Designing a minibinder against a Rhodobacterales cupin type-2 domain-containing protein

Target sequence: MTETPYPTRIEDGTPDLHDMDGAPGMTYRLLVDASKVPSASLCHGIFYMEPEAEEPAHTHDVSETIYVLSGRGYVRLDDDKVMLEPGDMVYIPPGTAHGFYAEEEMEVHFTFPVDRFDQVAYHDAT

Starting binder, 76 residues: NEEKRREYIAKIRRNIGRIERRILLIDMKKKKLKAIKDKDSEEAKKLRAMIAKLHRLIVRNIIKIFKSLILLALVS

The site combines the target's loop residues Thr14, Pro15 and Leu17, the strand residues Thr27 and Tyr48, and the acidic Asp19, Glu50 and Glu105. The binder meets it with two helices, the first supplying most of the contacts. All structures and binding effects here come from computer modelling, not from experiment. Each design makes one or more swaps in the reference, the best binder so far, and is compared with it.

The first design puts asparagine in place of Leu24 and Lys32, and glutamine in place of Leu25. The leucines cover the target's Thr14, Pro15, Leu17 and Thr27, and the lysine pairs with its Asp19. Predicted affinity is lower, and no reliable pose emerges. Amides probably cover this nonpolar patch poorly, though the lost charge could also matter.

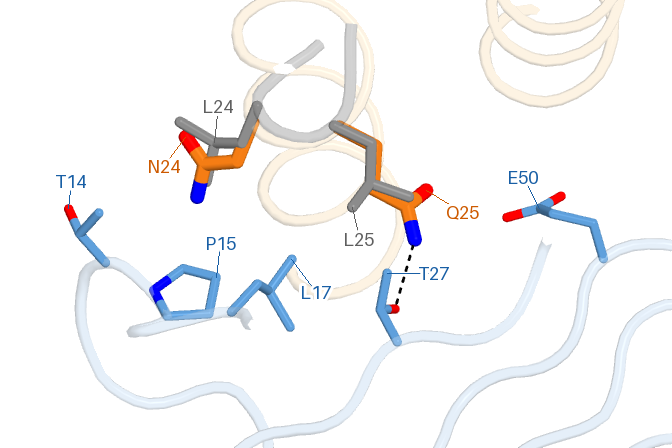
Gln25 and Asn24 near the target's Thr14, Pro15, Leu17 and Thr27, with old side chains gray, new ones orange and target residues blue. These views use one predicted model apiece and draw its polar contacts as dashes; the description keeps to bonds found in a majority of the models.

Proline goes in place of Arg22 and Leu25, with isoleucine in place of Leu54. Arg22 forms salt bridges to the target's Glu50 and Glu105, Leu25 rests on its Leu17 and Thr27, and Leu54 on its Glu50. This is expected to hurt badly. The pose is uncertain, plausibly because prolines break the backbone hydrogen bonding of the first helix.

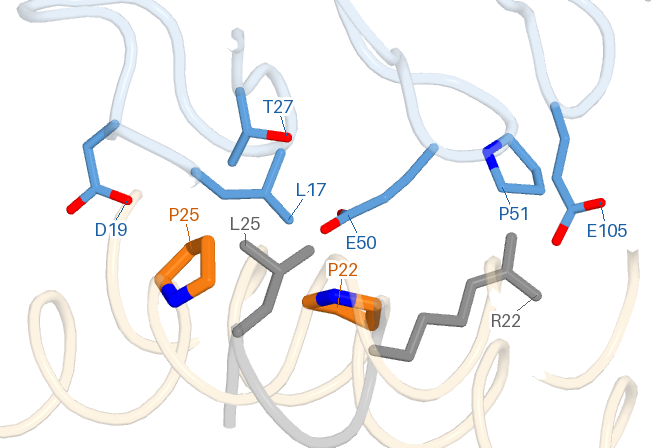
Pro22 and Pro25 with the target's Leu17, Thr27, Glu50 and Glu105.

Next comes arginine in place of Lys29, which pairs with the target's Asp19. The design is expected to be a weaker binder. The charge is conserved, and without a dependable pose the contacts offer no explanation.

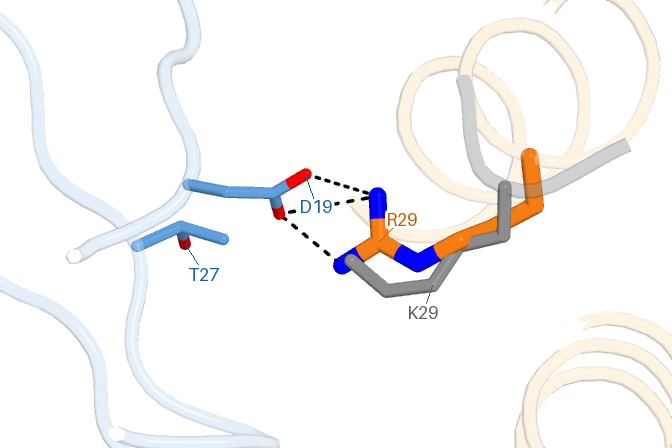
Arginine in place of Lys29, beside the target's Asp19 and Thr27.

Lysine in place of Glu43 reverses a charge on the second helix, at a position with no lasting target contact. Predicted affinity is essentially unchanged. The lysine finds no partner either, so the starting binder remains the reference.

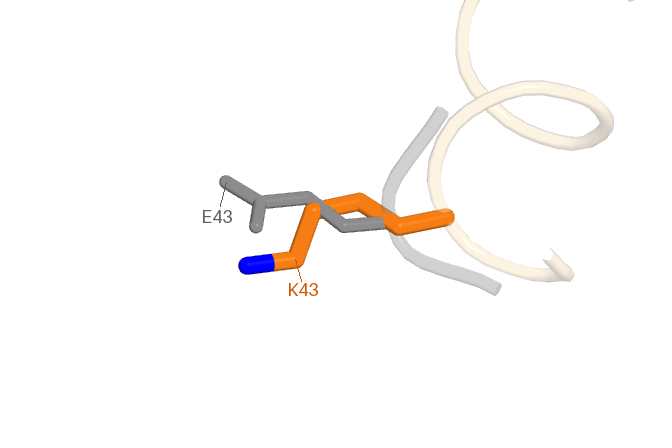
Lysine in place of Glu43, with no target residue close enough to draw.

Another design has arginine in place of Lys64, which only grazes the target's Glu105. Predicted affinity is higher. Arg64 makes a salt bridge to that glutamate, as does the binder's Arg60, and arginine's longer reach is the likely cause. This becomes the reference.

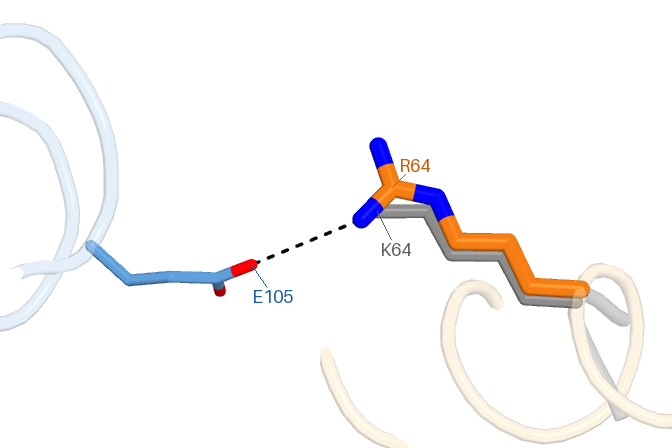
Arginine in place of Lys64, with the target's Glu105.

Lysine is tried in place of Arg21, which lies against the target's Tyr48 and pairs with its Glu50. The result is expected to be a much weaker binder, and its placement is uncertain. Positive charge alone seems insufficient, perhaps because arginine's flat guanidinium group suits the aromatic neighbour.

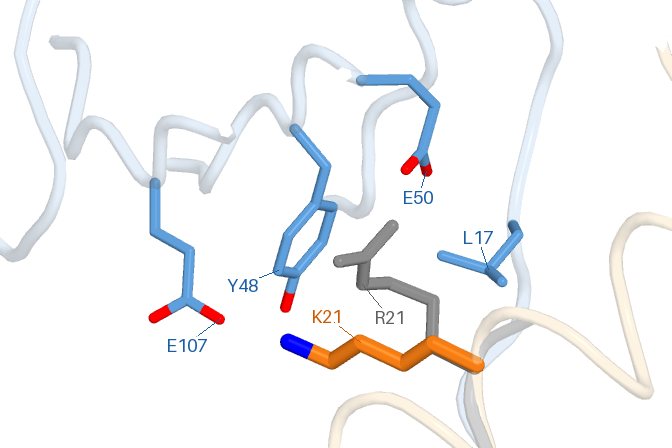
Lys21 overlaid on the reference pose, near the target's Leu17, Tyr48, Glu50 and Glu107.

On the second helix, glutamate goes in place of Leu57, a contact for the target's Pro51. Predicted affinity is far lower, with no convincing pose. The swap probably costs nonpolar contact while bringing a negative charge close to the target's Glu50.

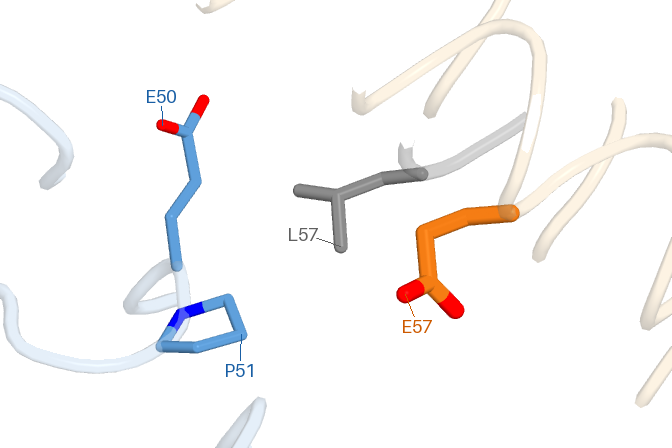
Glutamate in place of Leu57, by the target's Glu50 and Pro51.

Three swaps come together: valine in place of Leu24, tyrosine in place of Leu25 and glutamine in place of Met28. All three old residues touch the target's Leu17, with its Thr14, Pro15, His18 and Thr27 also in contact. The combination is expected to hurt. No pose can be trusted, but changing size and polarity at once may spoil the fit around that leucine.

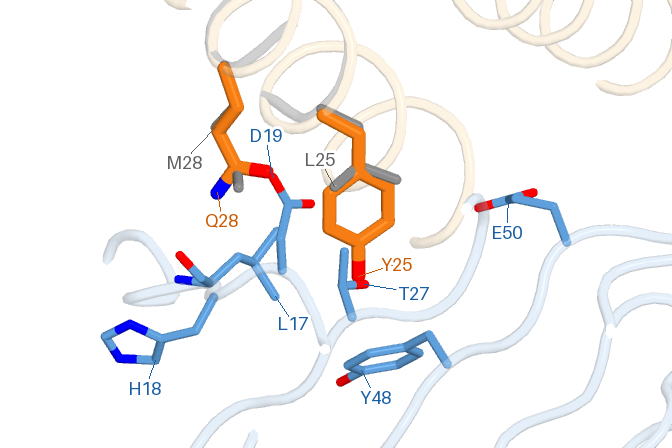
Tyr25 and Gln28 overlaid on the reference pose, near the target's Leu17, His18 and Thr27.

Methionine in place of Arg22 alters the residue bridging the target's Glu50 and Glu105. Predicted affinity is much lower, and the binder has no settled position. A neutral chain cannot make either salt bridge, which suggests that this spot needs a positive charge.

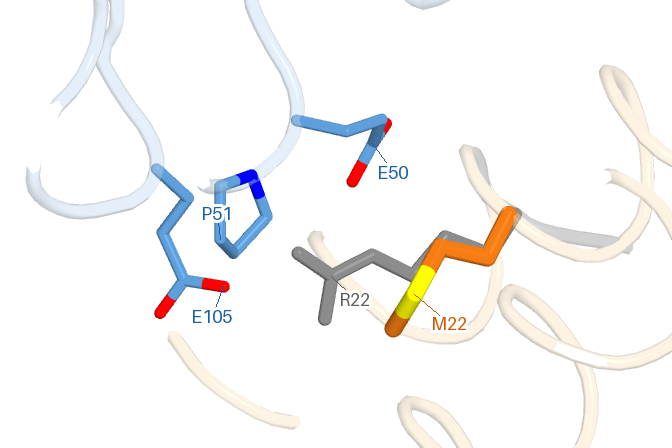
Met22 overlaid on the reference pose, near the target's Glu50, Pro51 and Glu105.

Methionine is also tried in place of Arg21, the partner of the target's Tyr48 and Glu50. This design is expected to be a far weaker binder and lacks a reliable pose. Since neither lysine's charge nor methionine's nonpolar length substitutes, the position appears to need arginine itself.

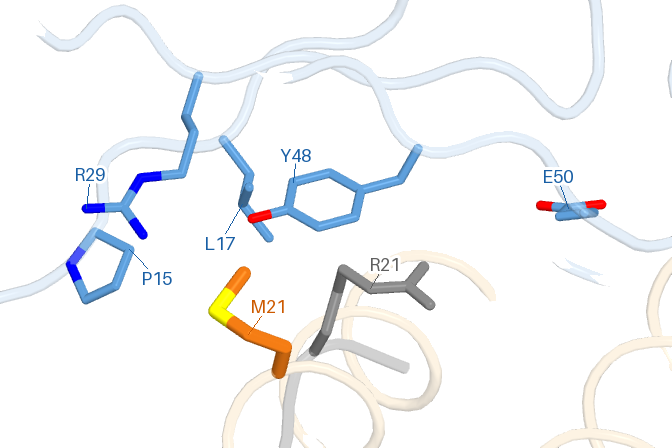
Methionine in place of Arg21, near the target's Leu17, Tyr48 and Glu50.

The next swap is lysine in place of Arg22, again between the target's Glu50 and Glu105. Predicted affinity is much higher. Lys22 pairs with Glu105 alone, while the binder's Arg18 shifts its salt bridge from Glu105 to the target's Glu107 and hydrogen-bonds to the Glu105 backbone. The binder's Arg21 loses its bridge to Glu50, and Met28 its contact with the target's His18. The smaller cation may let its neighbours settle more favorably. This design is the new reference.

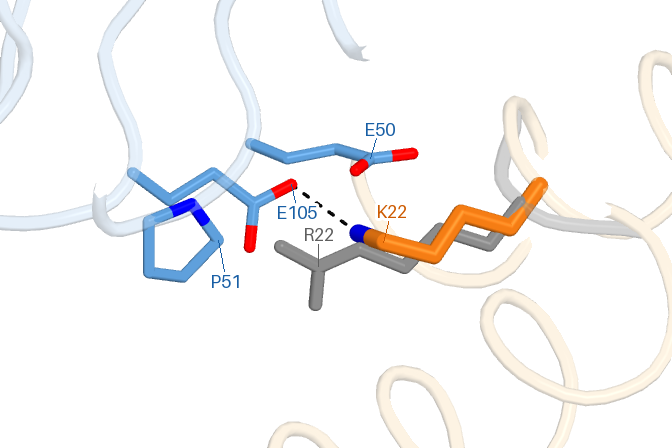
Lysine in place of Arg22, with the target's Glu50, Pro51 and Glu105.

Glutamate in place of Lys11, arginine in place of Lys29 and lysine in place of Ile63 are combined. Of the old residues, only Lys29 holds a steady contact, with the target's Asp19. The set is expected to help, and all three swaps are carried forward. Arg29 keeps that salt bridge, the binder's Lys32 loses its own to Asp19, and Glu11 and Lys63 stay clear of the target. The contacts do not explain the gain, and Arg29 alone was unfavorable in an earlier background, so no single swap earns the credit.

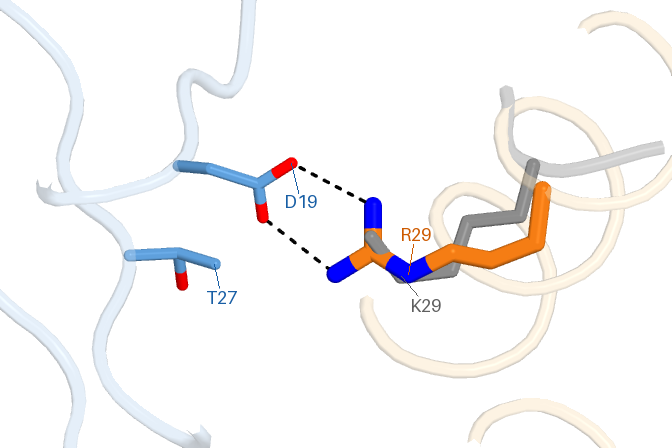
Arginine in place of Lys29, shown with the target's Asp19 and Thr27.

Arginine goes in place of Lys53, which now leans on and pairs with the target's Glu50. Predicted affinity stays about level. Arg53 keeps the salt bridge and hydrogen-bonds to the backbone of the target's Pro51, so either cation seems to serve. The reference keeps lysine.

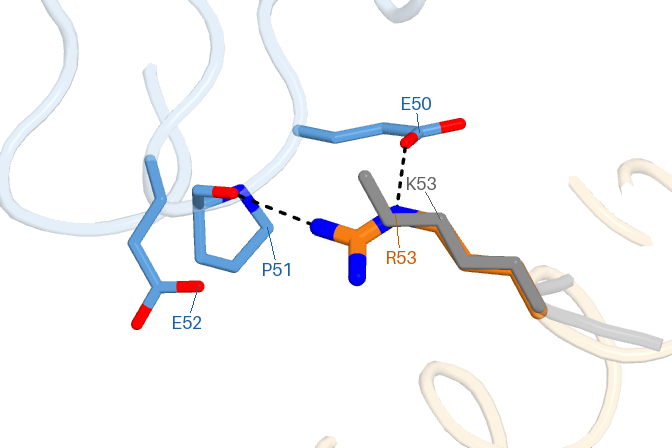
Arginine in place of Lys53, by the target's Glu50, Pro51 and Glu52.

One design puts lysine in place of Arg14, Arg60 and Asn61, which contact the target's Ser70, Pro51 and Glu105 respectively. It is expected to be a much weaker binder. Lys14 and Lys60 make no steady contact, and the binder's Lys53 and Leu57 lose their hold on the target's Glu50. New salt bridges form, from Lys61 and Arg18 to Glu105 and from Lys22 to Glu50, but apparently do not make up for these losses.

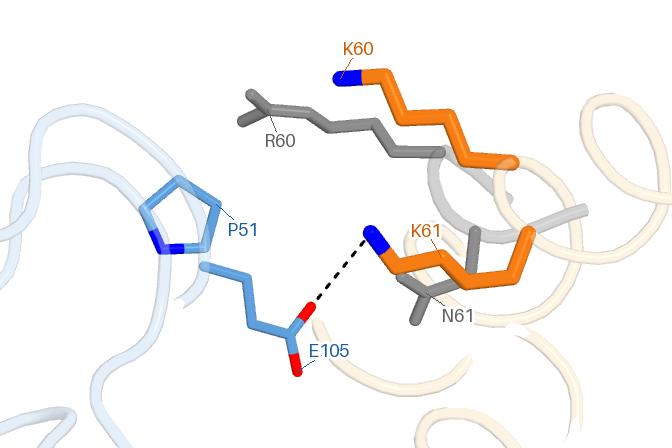
Lys60 and Lys61 with the target's Pro51 and Glu105.

Lysine in place of Arg29 is joined by glycine in place of Leu57 and glutamine in place of Arg60. Arg29 pairs with the target's Asp19, Leu57 covers its Glu50 and Pro51, and Arg60 also touches Pro51. Predicted affinity is far lower. Lys29 retains the bridge, but Gly57 and Gln60 fall out of contact and Lys53 loses its pairing with Glu50. The binder's Arg18 and Lys22 again gain salt bridges. Uncovering Pro51 is a likely cost, and glycine may also loosen the helix.

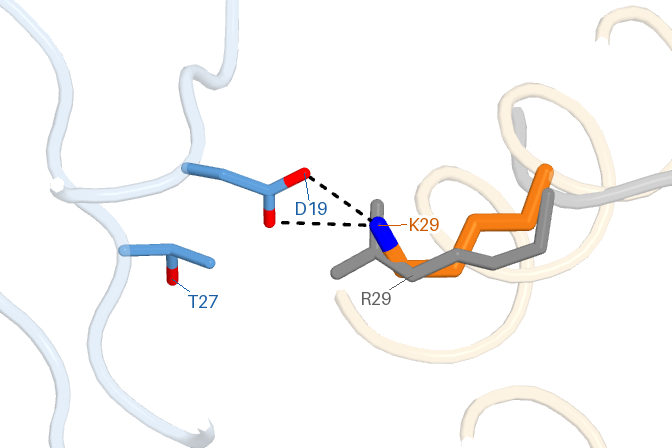
Lysine in place of Arg29, near the target's Asp19 and Thr27.

Isoleucine in place of Leu24 comes with glutamate in place of Asp27 and lysine in place of Met28. Leu24 sits on the target's Thr14, Pro15 and Leu17, Met28 touches Leu17, and Asp27 has no regular partner. Predicted affinity hardly moves, and the reference stands. Ile24 keeps all three contacts, Glu27 makes none, and Lys28 hydrogen-bonds to the Leu17 backbone, perhaps compensating for the methionine's packing.

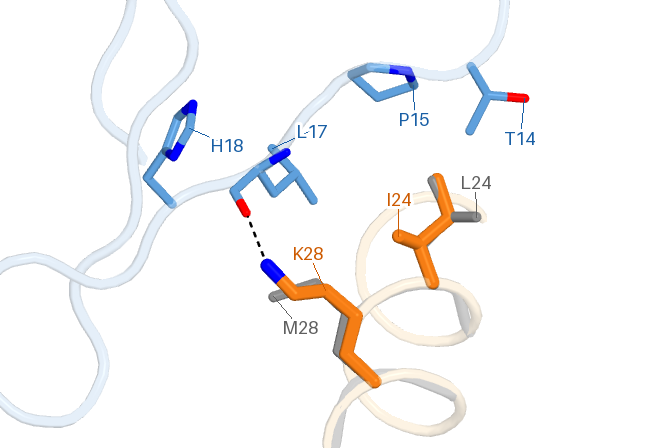
Ile24 and Lys28 with the target's Thr14, Pro15, Leu17 and His18.

Isoleucine is tested in place of Leu25, which rests on the target's Leu17 and Thr27. The swap is expected to hurt. Ile25 keeps both contacts, but the binder's Arg14, Arg18 and Met28 lose packing against the target's Ser70, Glu107 and Leu17 respectively. New contacts with the target's Glu50 and Asp19 do not offset this. Branching nearer the backbone may shift how the helix sits.

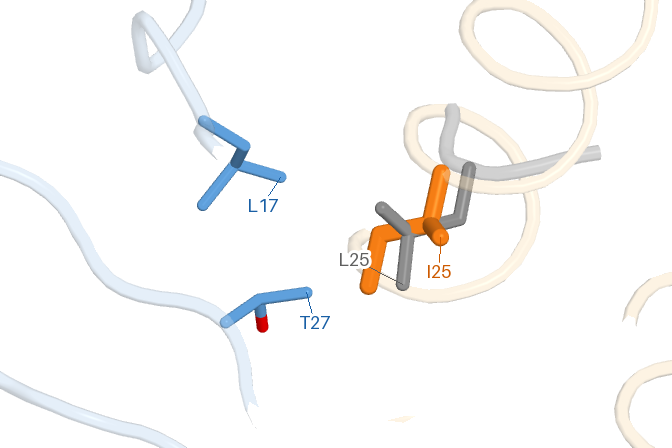
Isoleucine in place of Leu25, against the target's Leu17 and Thr27.

The best design overall carries Glu11, Lys22, Arg29, Lys63 and Arg64. Its predicted affinity is far higher than the starting binder's and its modelled interface is confident, although Arg64's salt bridge is no longer among the contacts.

Final binder: NEEKRREYIAEIRRNIGRIERKILLIDMRKKKLKAIKDKDSEEAKKLRAMIAKLHRLIVRNIKRIFKSLILLALVS

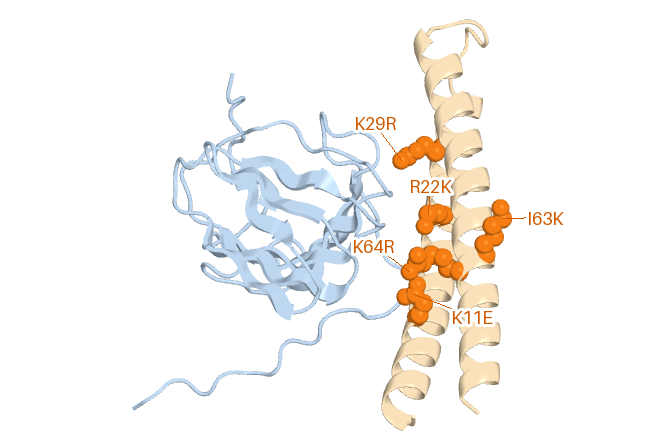
The final complex, with the target pale blue, the binder pale orange and side chains that differ from the start as orange spheres.

For this target, the predictions favor nonpolar contacts surrounded by particular cations. The binder's Leu24 and Leu25 cover the patch around the target's Leu17, with isoleucine apparently tolerated at 24 but not at 25, while Leu57 and Arg60 cover the target's Pro51. Position 21 needs arginine, which in the best design touches the target's Leu17 and Tyr48 and pairs with its Glu107. Position 22 does best with lysine, facing the target's Glu105. The binder's Arg14, Arg18 and Asn61 complete that side, and cations at 29 and 53 meet the target's Asp19 and Glu50. The predictions argue against helix prolines, amides at both 24 and 25, a neutral residue at 22 and an acid or glycine at 57. They also warn against treating lysine and arginine as interchangeable, or taking extra salt bridges as a sign of improvement.